Redesign of a minibinder against a Myxococcales four-helix bundle protein

The starting design was an 80-residue helical minibinder that lay with its first and third helices against the target, a four-helix bundle protein from a Myxococcales bacterium (possibly one domain of it). All structures and outcomes here are predictions, and none rests on a binding measurement.

Target: MFGHQRLYCYNLCLGVAKRMPELIGSWPSGSGYLVDQLKRALSSVILNIAEGNGRKSIKERRRFFDIAIGSAAEVSSIFDVARAYGYITEPVYEELQSELLQVVRMLYKLK

Starting design: HEDDDDDDEEADEIYDIFLELLEGVGEYFNPEVRSDLLEIVAEIKEAMKEDADREEIMELFSEFWDIMFEESRKRKKKKH

On helix 1, binder Ile14, Ile17 and Leu21 covered target Tyr10, Leu14, Ala17, Ile46, Leu47 and Ala50. On helix 3, binder Met58, Phe61, Trp65 and Phe69 followed a strip from target Leu47 past Ser43 and Lys39 to Pro21. Each design was compared with the template, meaning the best design up to that point. Mutations always refer to the binder.

Design 1. Glu13→Ala/Arg73→Lys. Glu13 lay against target Tyr10, while Arg73 touched target Gly25 and hydrogen-bonded to the Trp27 backbone. Predicted affinity was essentially unchanged, and the template stayed. Ala13 still reached the tyrosine and Lys73 the glycine, but the hydrogen bond was gone, suggesting that it contributed little here.

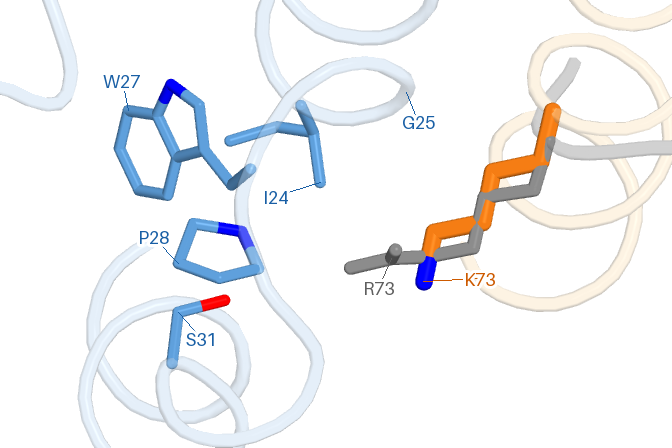
Arg73→Lys beside target Gly25 and Trp27, with the old side chain in gray, the new one in orange and target residues in blue. In every panel, a dashed line is a polar contact in that particular model; the text counts only contacts that most of the models share.

Design 2. Ile14→Leu/Ser62→Ala/Phe69→Met/Arg73→Lys. Ile14 rested on target Leu47 and Ala50, Ser62 grazed target Lys39, and Arg73 was placed as before. Phe69 sat among target Met20, Pro21, Ile24, Val35 and Lys39. The design ranked far lower and was dropped. No reliable pose emerged. Since Lys73 had been tolerated, altered packing at 14 or 69 seems the likelier cause.

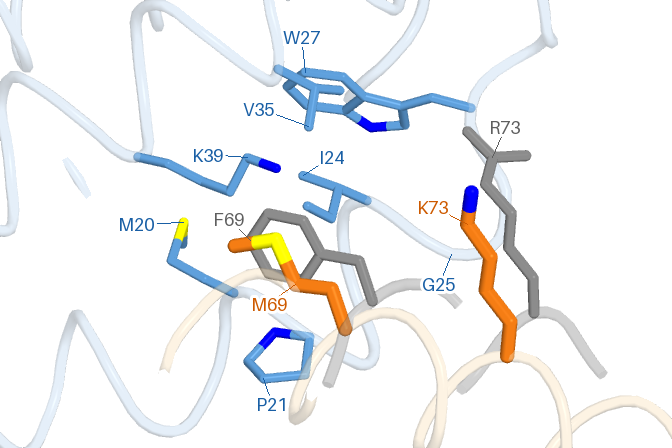
Phe69→Met and Arg73→Lys near target Met20, Pro21, Ile24 and Gly25.

Design 3. Glu13→Ala/Trp65→Phe. Glu13 touched target Tyr10; Trp65 contacted target Ala17, Pro21 and Lys39 and hydrogen-bonded to Ser43. The pair was predicted to be tolerated, without displacing the template. Ala13 made no lasting contact, and Phe65, lacking the indole NH, kept only target Lys39. New contacts elsewhere, including binder Phe61 with target Ile46, may have compensated.

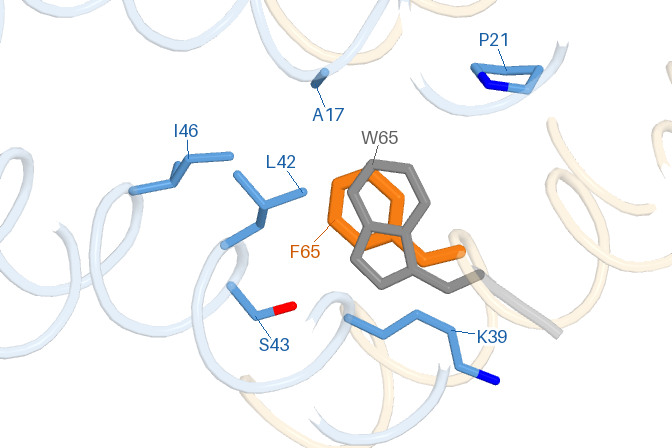
Trp65→Phe among target Ala17, Pro21, Lys39 and Ser43.

Design 4. Ile14→Asn/Ile17→Leu/Leu21→Phe/Phe61→Gln. Ile14 covered target Leu47 and Ala50; Ile17, target Tyr10, Leu14 and Ile46; Leu21, target Leu14, Ala17 and Lys18; and Phe61, target Ser43 and Leu47. Predicted binding was much weaker, and the mutations were discarded. The binder could not be placed with confidence. Two polar amides facing target Leu47 were a plausible cause, as was crowding by the new ring at 21.

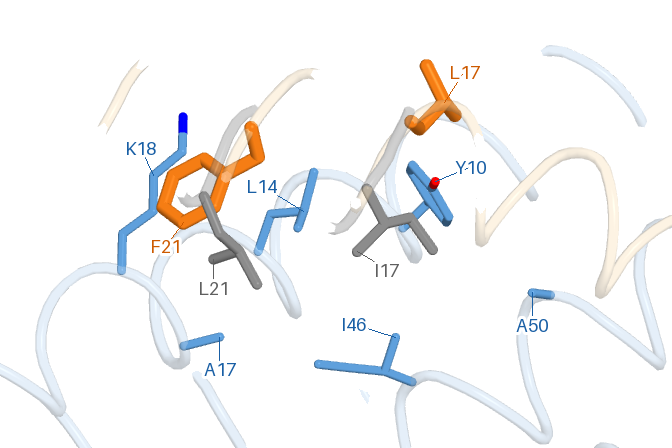
Leu21→Phe and Ile17→Leu laid onto the template's pose, near target Tyr10, Leu14, Ala17 and Lys18.

Design 5. Phe61→Met/Arg73→Phe. Phe61 lay on target Ser43 and Leu47, and Arg73 reached target Gly25 and Trp27. The ranking hardly moved, so the template stood. Met61 kept both partners, suggesting that a flexible nonpolar chain could replace the ring. Phe73 touched the glycine only.

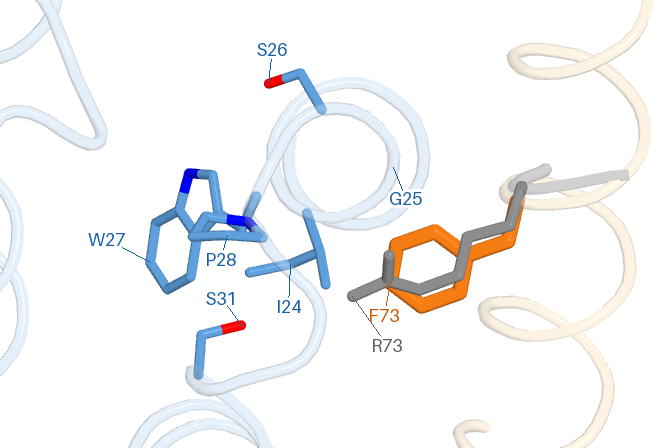
Arg73→Phe beside target Gly25 and Trp27.

Design 6. Asp5→Glu/Asp6→Leu/Met48→Leu/Lys76→Met. Asp5 had no stable partner, Asp6 brushed target Gly54 and Lys56, and Met48 touched target Leu47. Lys76 lay on target Glu22 and Gly25, hydrogen-bonding to the Glu22 backbone. Predicted affinity rose, and this became the template. Glu5 and Leu6 made no lasting contact, Leu48 only skimmed target Leu47, and Met76 kept target Gly25. Although binder Phe18 now reached target Ile46, the contacts do not readily explain the gain.

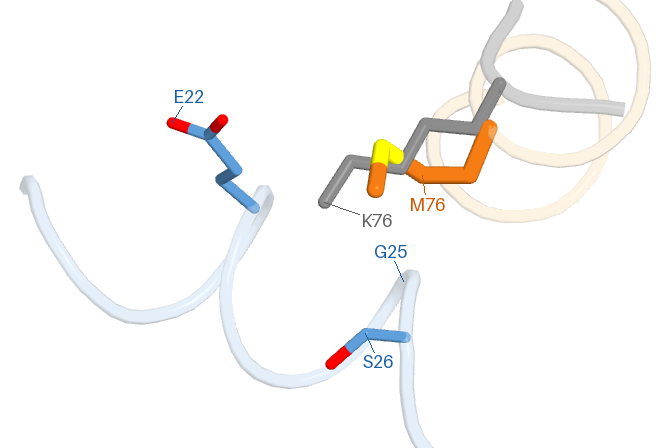
Lys76→Met near target Glu22, Gly25 and Ser26.

Design 7. His1→Ser/Ile17→Leu. His1 had no regular partner, and Ile17 rested on target Tyr10 and Ile46. The pair was computed to be favorable and was carried forward. Ser1 stayed free, while Leu17 lightly touched target Tyr10, Cys13, Leu14 and Ile46. Leucine favors helices more than isoleucine does, which may have helped, but neither mutation was tested alone.

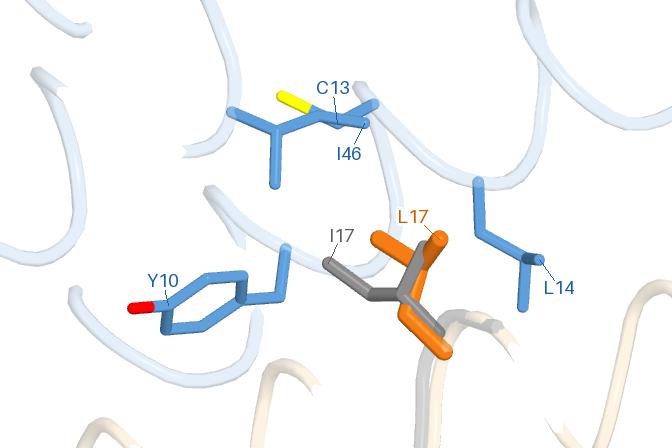
Ile17→Leu facing target Tyr10, Cys13, Leu14 and Ile46.

Design 8. Glu10→Ser/Glu13→Val/Asp66→Tyr/Phe69→Trp. Glu10 now formed a salt bridge with target Arg6, hydrogen-bonded to Tyr10 and touched Ala50 and Asn53. Glu13 lay on target Tyr10, Asp66 paired with target Lys39 close to Asp36, and Phe69 contacted target Met20, Pro21, Ile24 and Val35. The set was predicted to be severely damaging and was rejected. No dependable pose remained. Removing two salt bridges while enlarging an enclosed ring could account for that.

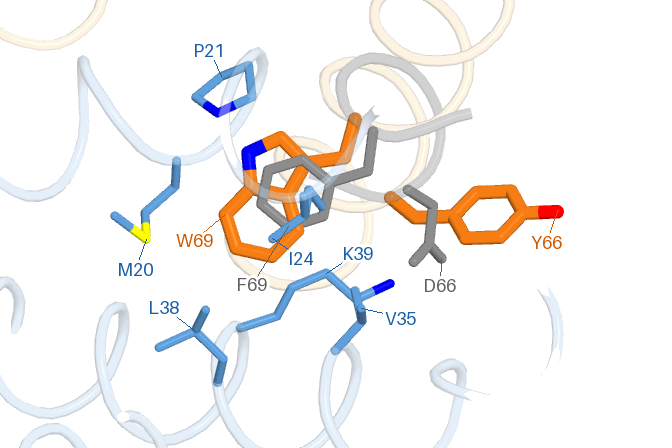
Phe69→Trp and Asp66→Tyr near target Met20, Ile24, Val35 and Lys39.

Design 9. Trp65→Phe/Arg73→Lys. Trp65 touched target Lys39 and hydrogen-bonded to Ser43; Arg73 touched target Gly25 and hydrogen-bonded to Ser31 and the Trp27 backbone. Predicted affinity fell sharply, leaving design 7 as the template. The complex had no trustworthy pose. Both mutations had been tolerated in separate designs on the starting sequence, so either the combined loss of hydrogen bonds or the changed background may have mattered.

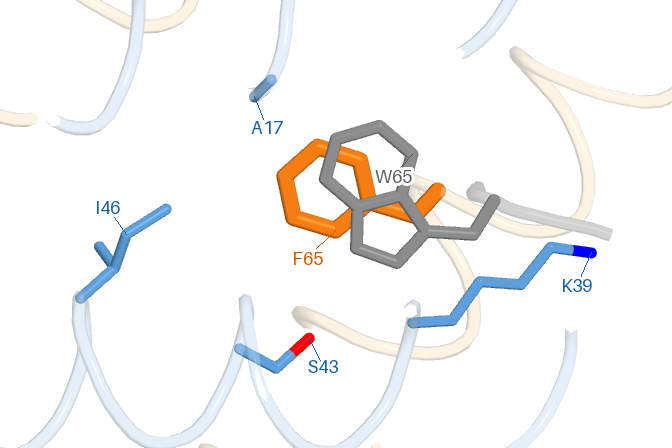
Trp65→Phe near target Ala17, Lys39, Ser43 and Ile46.

Design 10. Leu21→Ser/Ile57→Arg/Phe61→Glu/Trp65→Arg. Leu21 covered target Leu14, Ala17 and Lys18; Ile57, target Leu47; Phe61, target Ser43 and Ile46; and Trp65, target Lys39 and Ser43. This design ranked far below the template and was set aside. Its placement was uncertain, probably because the hydrophobic center of the binding face had become polar and charged.

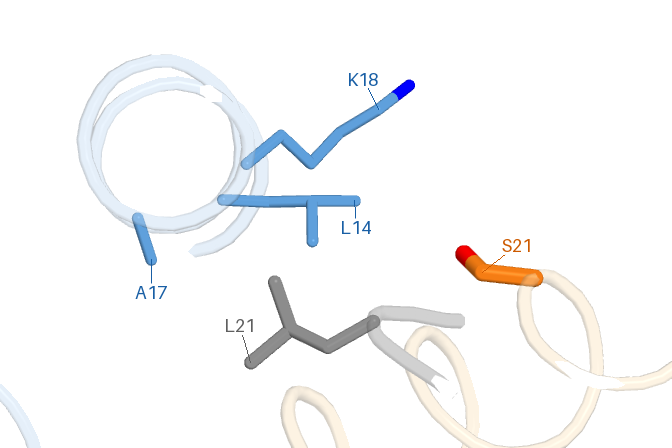
Leu21→Ser laid onto the template's pose, beside target Leu14, Ala17 and Lys18.

Design 11. Glu2→Tyr/Glu10→Phe/Arg54→Gln. Glu2 touched target Lys56, and Glu10 held its polar links to target Arg6 and Tyr10. Arg54 lay on target Leu47, hydrogen-bonded to Asn48 and paired with Glu51. The combination was computed to be strongly unfavorable and was not kept. Tyr2 retained its contact, Gln54 lost only the salt bridge, and Phe10 touched just target Asn53. The lost carboxylate at 10 is a likely contributor, since a phenyl ring cannot replace its salt bridge and hydrogen bond.

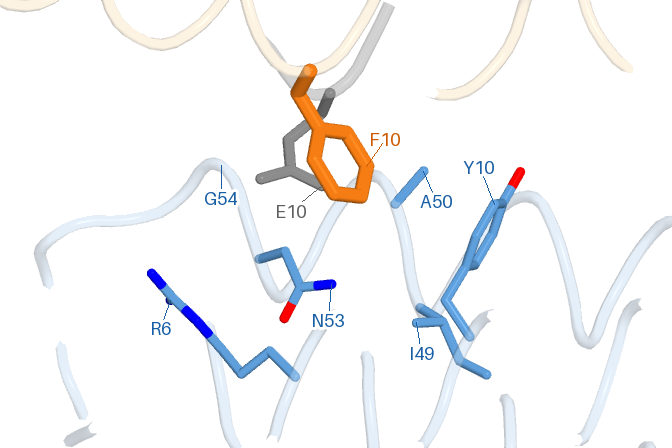
Glu10→Phe among target Arg6, Tyr10, Ala50 and Asn53.

Design 12. Glu13→Asp/Ser72→Asn/Arg73→His. Glu13 touched target Tyr10, Ser72 lay on target Pro21 and hydrogen-bonded to its backbone, and Arg73 reached target Gly25, Trp27 and Ser31. Predicted binding weakened greatly, and the template was retained. With no credible pose, the cause is unclear, though aspartate and asparagine are both poor helix formers.

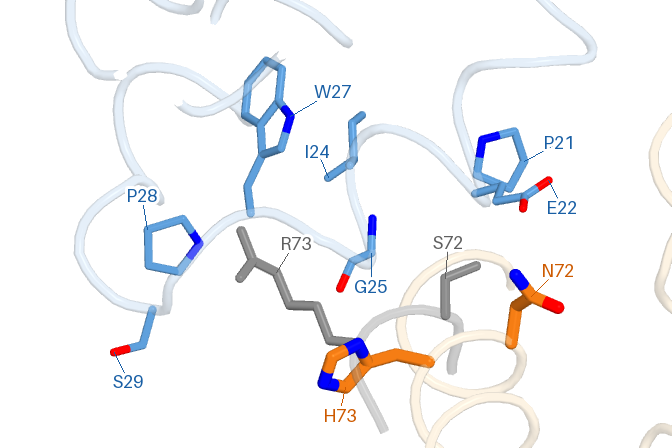
Arg73→His and Ser72→Asn near target Pro21, Gly25 and Trp27.

Design 13. Arg54→His/Ser62→Val/Met68→Leu. Arg54 engaged target Leu47, Asn48 and Glu51, Ser62 hydrogen-bonded to target Lys39, and Met68 touched target Pro21. The design ranked higher and became the template. His54 kept only target Leu47, Val62 leaned on target Arg40, and Leu68 stayed on the proline. Binder Met58, Trp65 and Asp66 also gained contacts with target Arg40, Ala17 and Lys39, respectively. Closer packing along helix 3 may have outweighed the lost polar bonds.

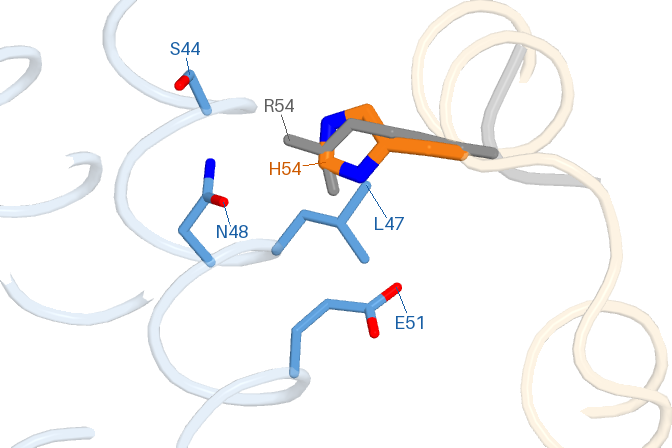
Arg54→His near target Leu47, Asn48 and Glu51.

Design 14. Met58→His/Trp65→Phe/Ser72→Val. Met58 spanned target Arg40, Ser43, Ser44 and Leu47. Trp65 touched target Ala17 and Lys39 and hydrogen-bonded to Ser43, while Ser72 hydrogen-bonded to the target Pro21 backbone. Predicted affinity fell steeply, and none of the mutations was adopted. His58 kept its neighbors and added a hydrogen bond to the target Arg40 backbone. Phe65, now on target Ala17 and Ile46, and Val72, still on the proline, both lost their hydrogen bonds. Helix 1 also lost contacts, including binder Glu9's salt bridge to target Arg6, so the whole binder may have shifted.

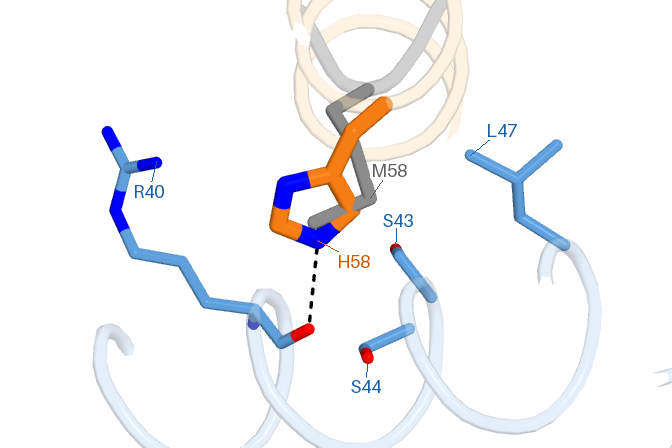
Met58→His against target Arg40, Ser43, Ser44 and Leu47.

Design 15. Asp3→Glu/Glu13→Ala/Phe61→Met/Ser72→Val. Asp3 had no consistent contact, Glu13 touched target Tyr10, Phe61 lay on target Ser43, Ile46 and Leu47, and Ser72 was bonded to target Pro21. The set was predicted to be advantageous and formed the new template. Glu3 grazed the target from Gly54 to Lys56, Ala13 kept the tyrosine, and Met61 kept target Ser43 and Leu47 as binder Phe18 reached Ile46. Val72 touched target Pro21 and Glu22. The gain may reflect several small packing adjustments, and it showed that the hydrogen bond at 72 was dispensable here.

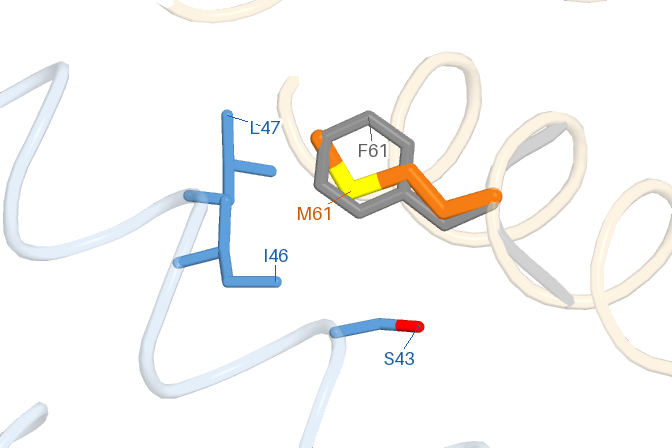
Phe61→Met near target Ser43, Ile46 and Leu47.

Design 16. Asp7→Val/Ile14→Val. Asp7 had no stable partner, and Ile14 rested on target Tyr10 and Ala50. Predicted binding was stronger, and both mutations entered the template. Val7 settled on target Gly54, and Val14 contacted target Tyr10 and Ile46. Binder Leu6 also reached target Gly54, Glu3 hydrogen-bonded to the target Lys56 backbone, and Asp51 paired with target Arg55. The two compact side chains may have let the start of helix 1 lie closer.

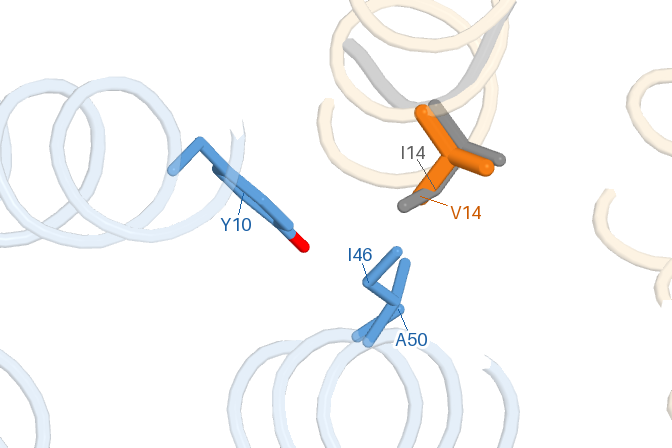
Ile14→Val among target Tyr10, Ile46 and Ala50.

Design 17. Met58→His/Trp65→Phe. Met58 covered target Arg40, Ser43, Ser44 and Leu47; Trp65 touched target Ala17, Lys39 and Leu42 and hydrogen-bonded to Ser43. The design ranked about level with the template, which stayed. His58 gave up target Leu47 but hydrogen-bonded to the Arg40 backbone, and Phe65 lay on target Lys39, Leu42 and Ile46. Both mutations were also in design 14, so their cost apparently depended on the surrounding sequence.

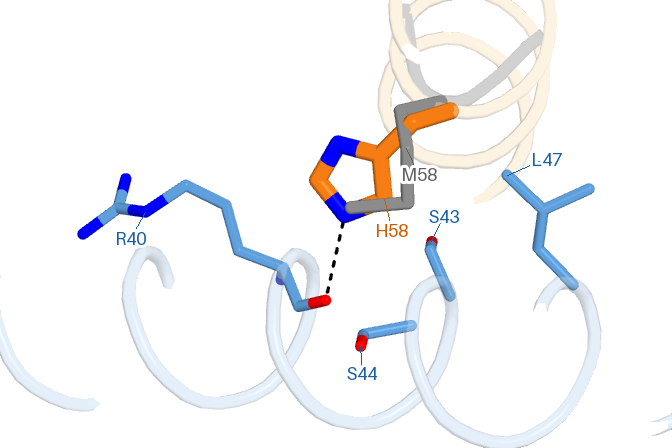
Met58→His beside target Arg40, Ser43, Ser44 and Leu47.

The best overall was design 16, which combined the mutations of designs 6, 7, 13, 15 and 16. It ranked far higher than the starting design, and its interface was predicted with confidence.

Final design: SEEDELVDEEADAVYDLFLELLEGVGEYFNPEVRSDLLEIVAEIKEALKEDADHEEIMELMVEFWDILFEEVRKRMKKKH

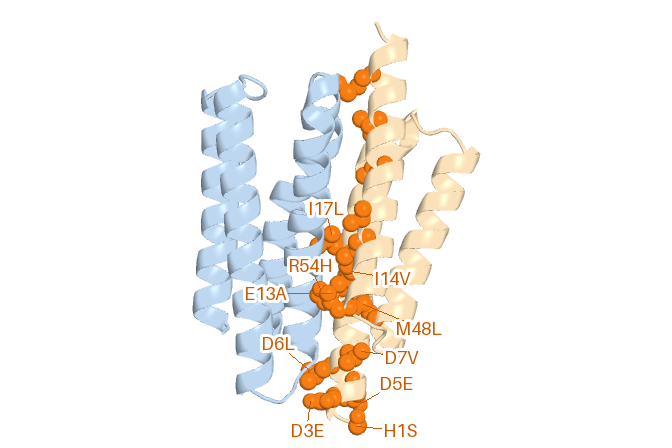
The whole final complex, with the target in pale blue, the binder in pale orange and side chains that differ from the start as orange spheres.

For this target, the predictions favored a continuous nonpolar face. On binder helix 1, that meant aliphatic residues at 14, 17 and 21 over target Tyr10, Leu14, Ala17 and Ile46, with Val7 against target Gly54. On helix 3, it meant Ile57, Met58 and methionine or phenylalanine at 61 around target Ser43 and Leu47, followed by Phe69 among target Met20, Pro21, Ile24 and Val35. Tryptophan, hydrogen-bonded to target Ser43, was the safer choice at 65, because designs with phenylalanine there ranked level at best.

At the edges, the favored designs kept acidic residues opposite basic ones, notably binder Glu10 at target Arg6 and binder Asp66 at target Lys39. Binder positions 13, 54, 62, 72 and 76 could give up their original charge or hydrogen bonds. The predictions argued against polar or charged residues at binder positions 14, 21, 57 and 61, and against replacing Glu10, Leu21 or Phe69. Every such design ranked far lower, although each carried several mutations, so no single change can be blamed.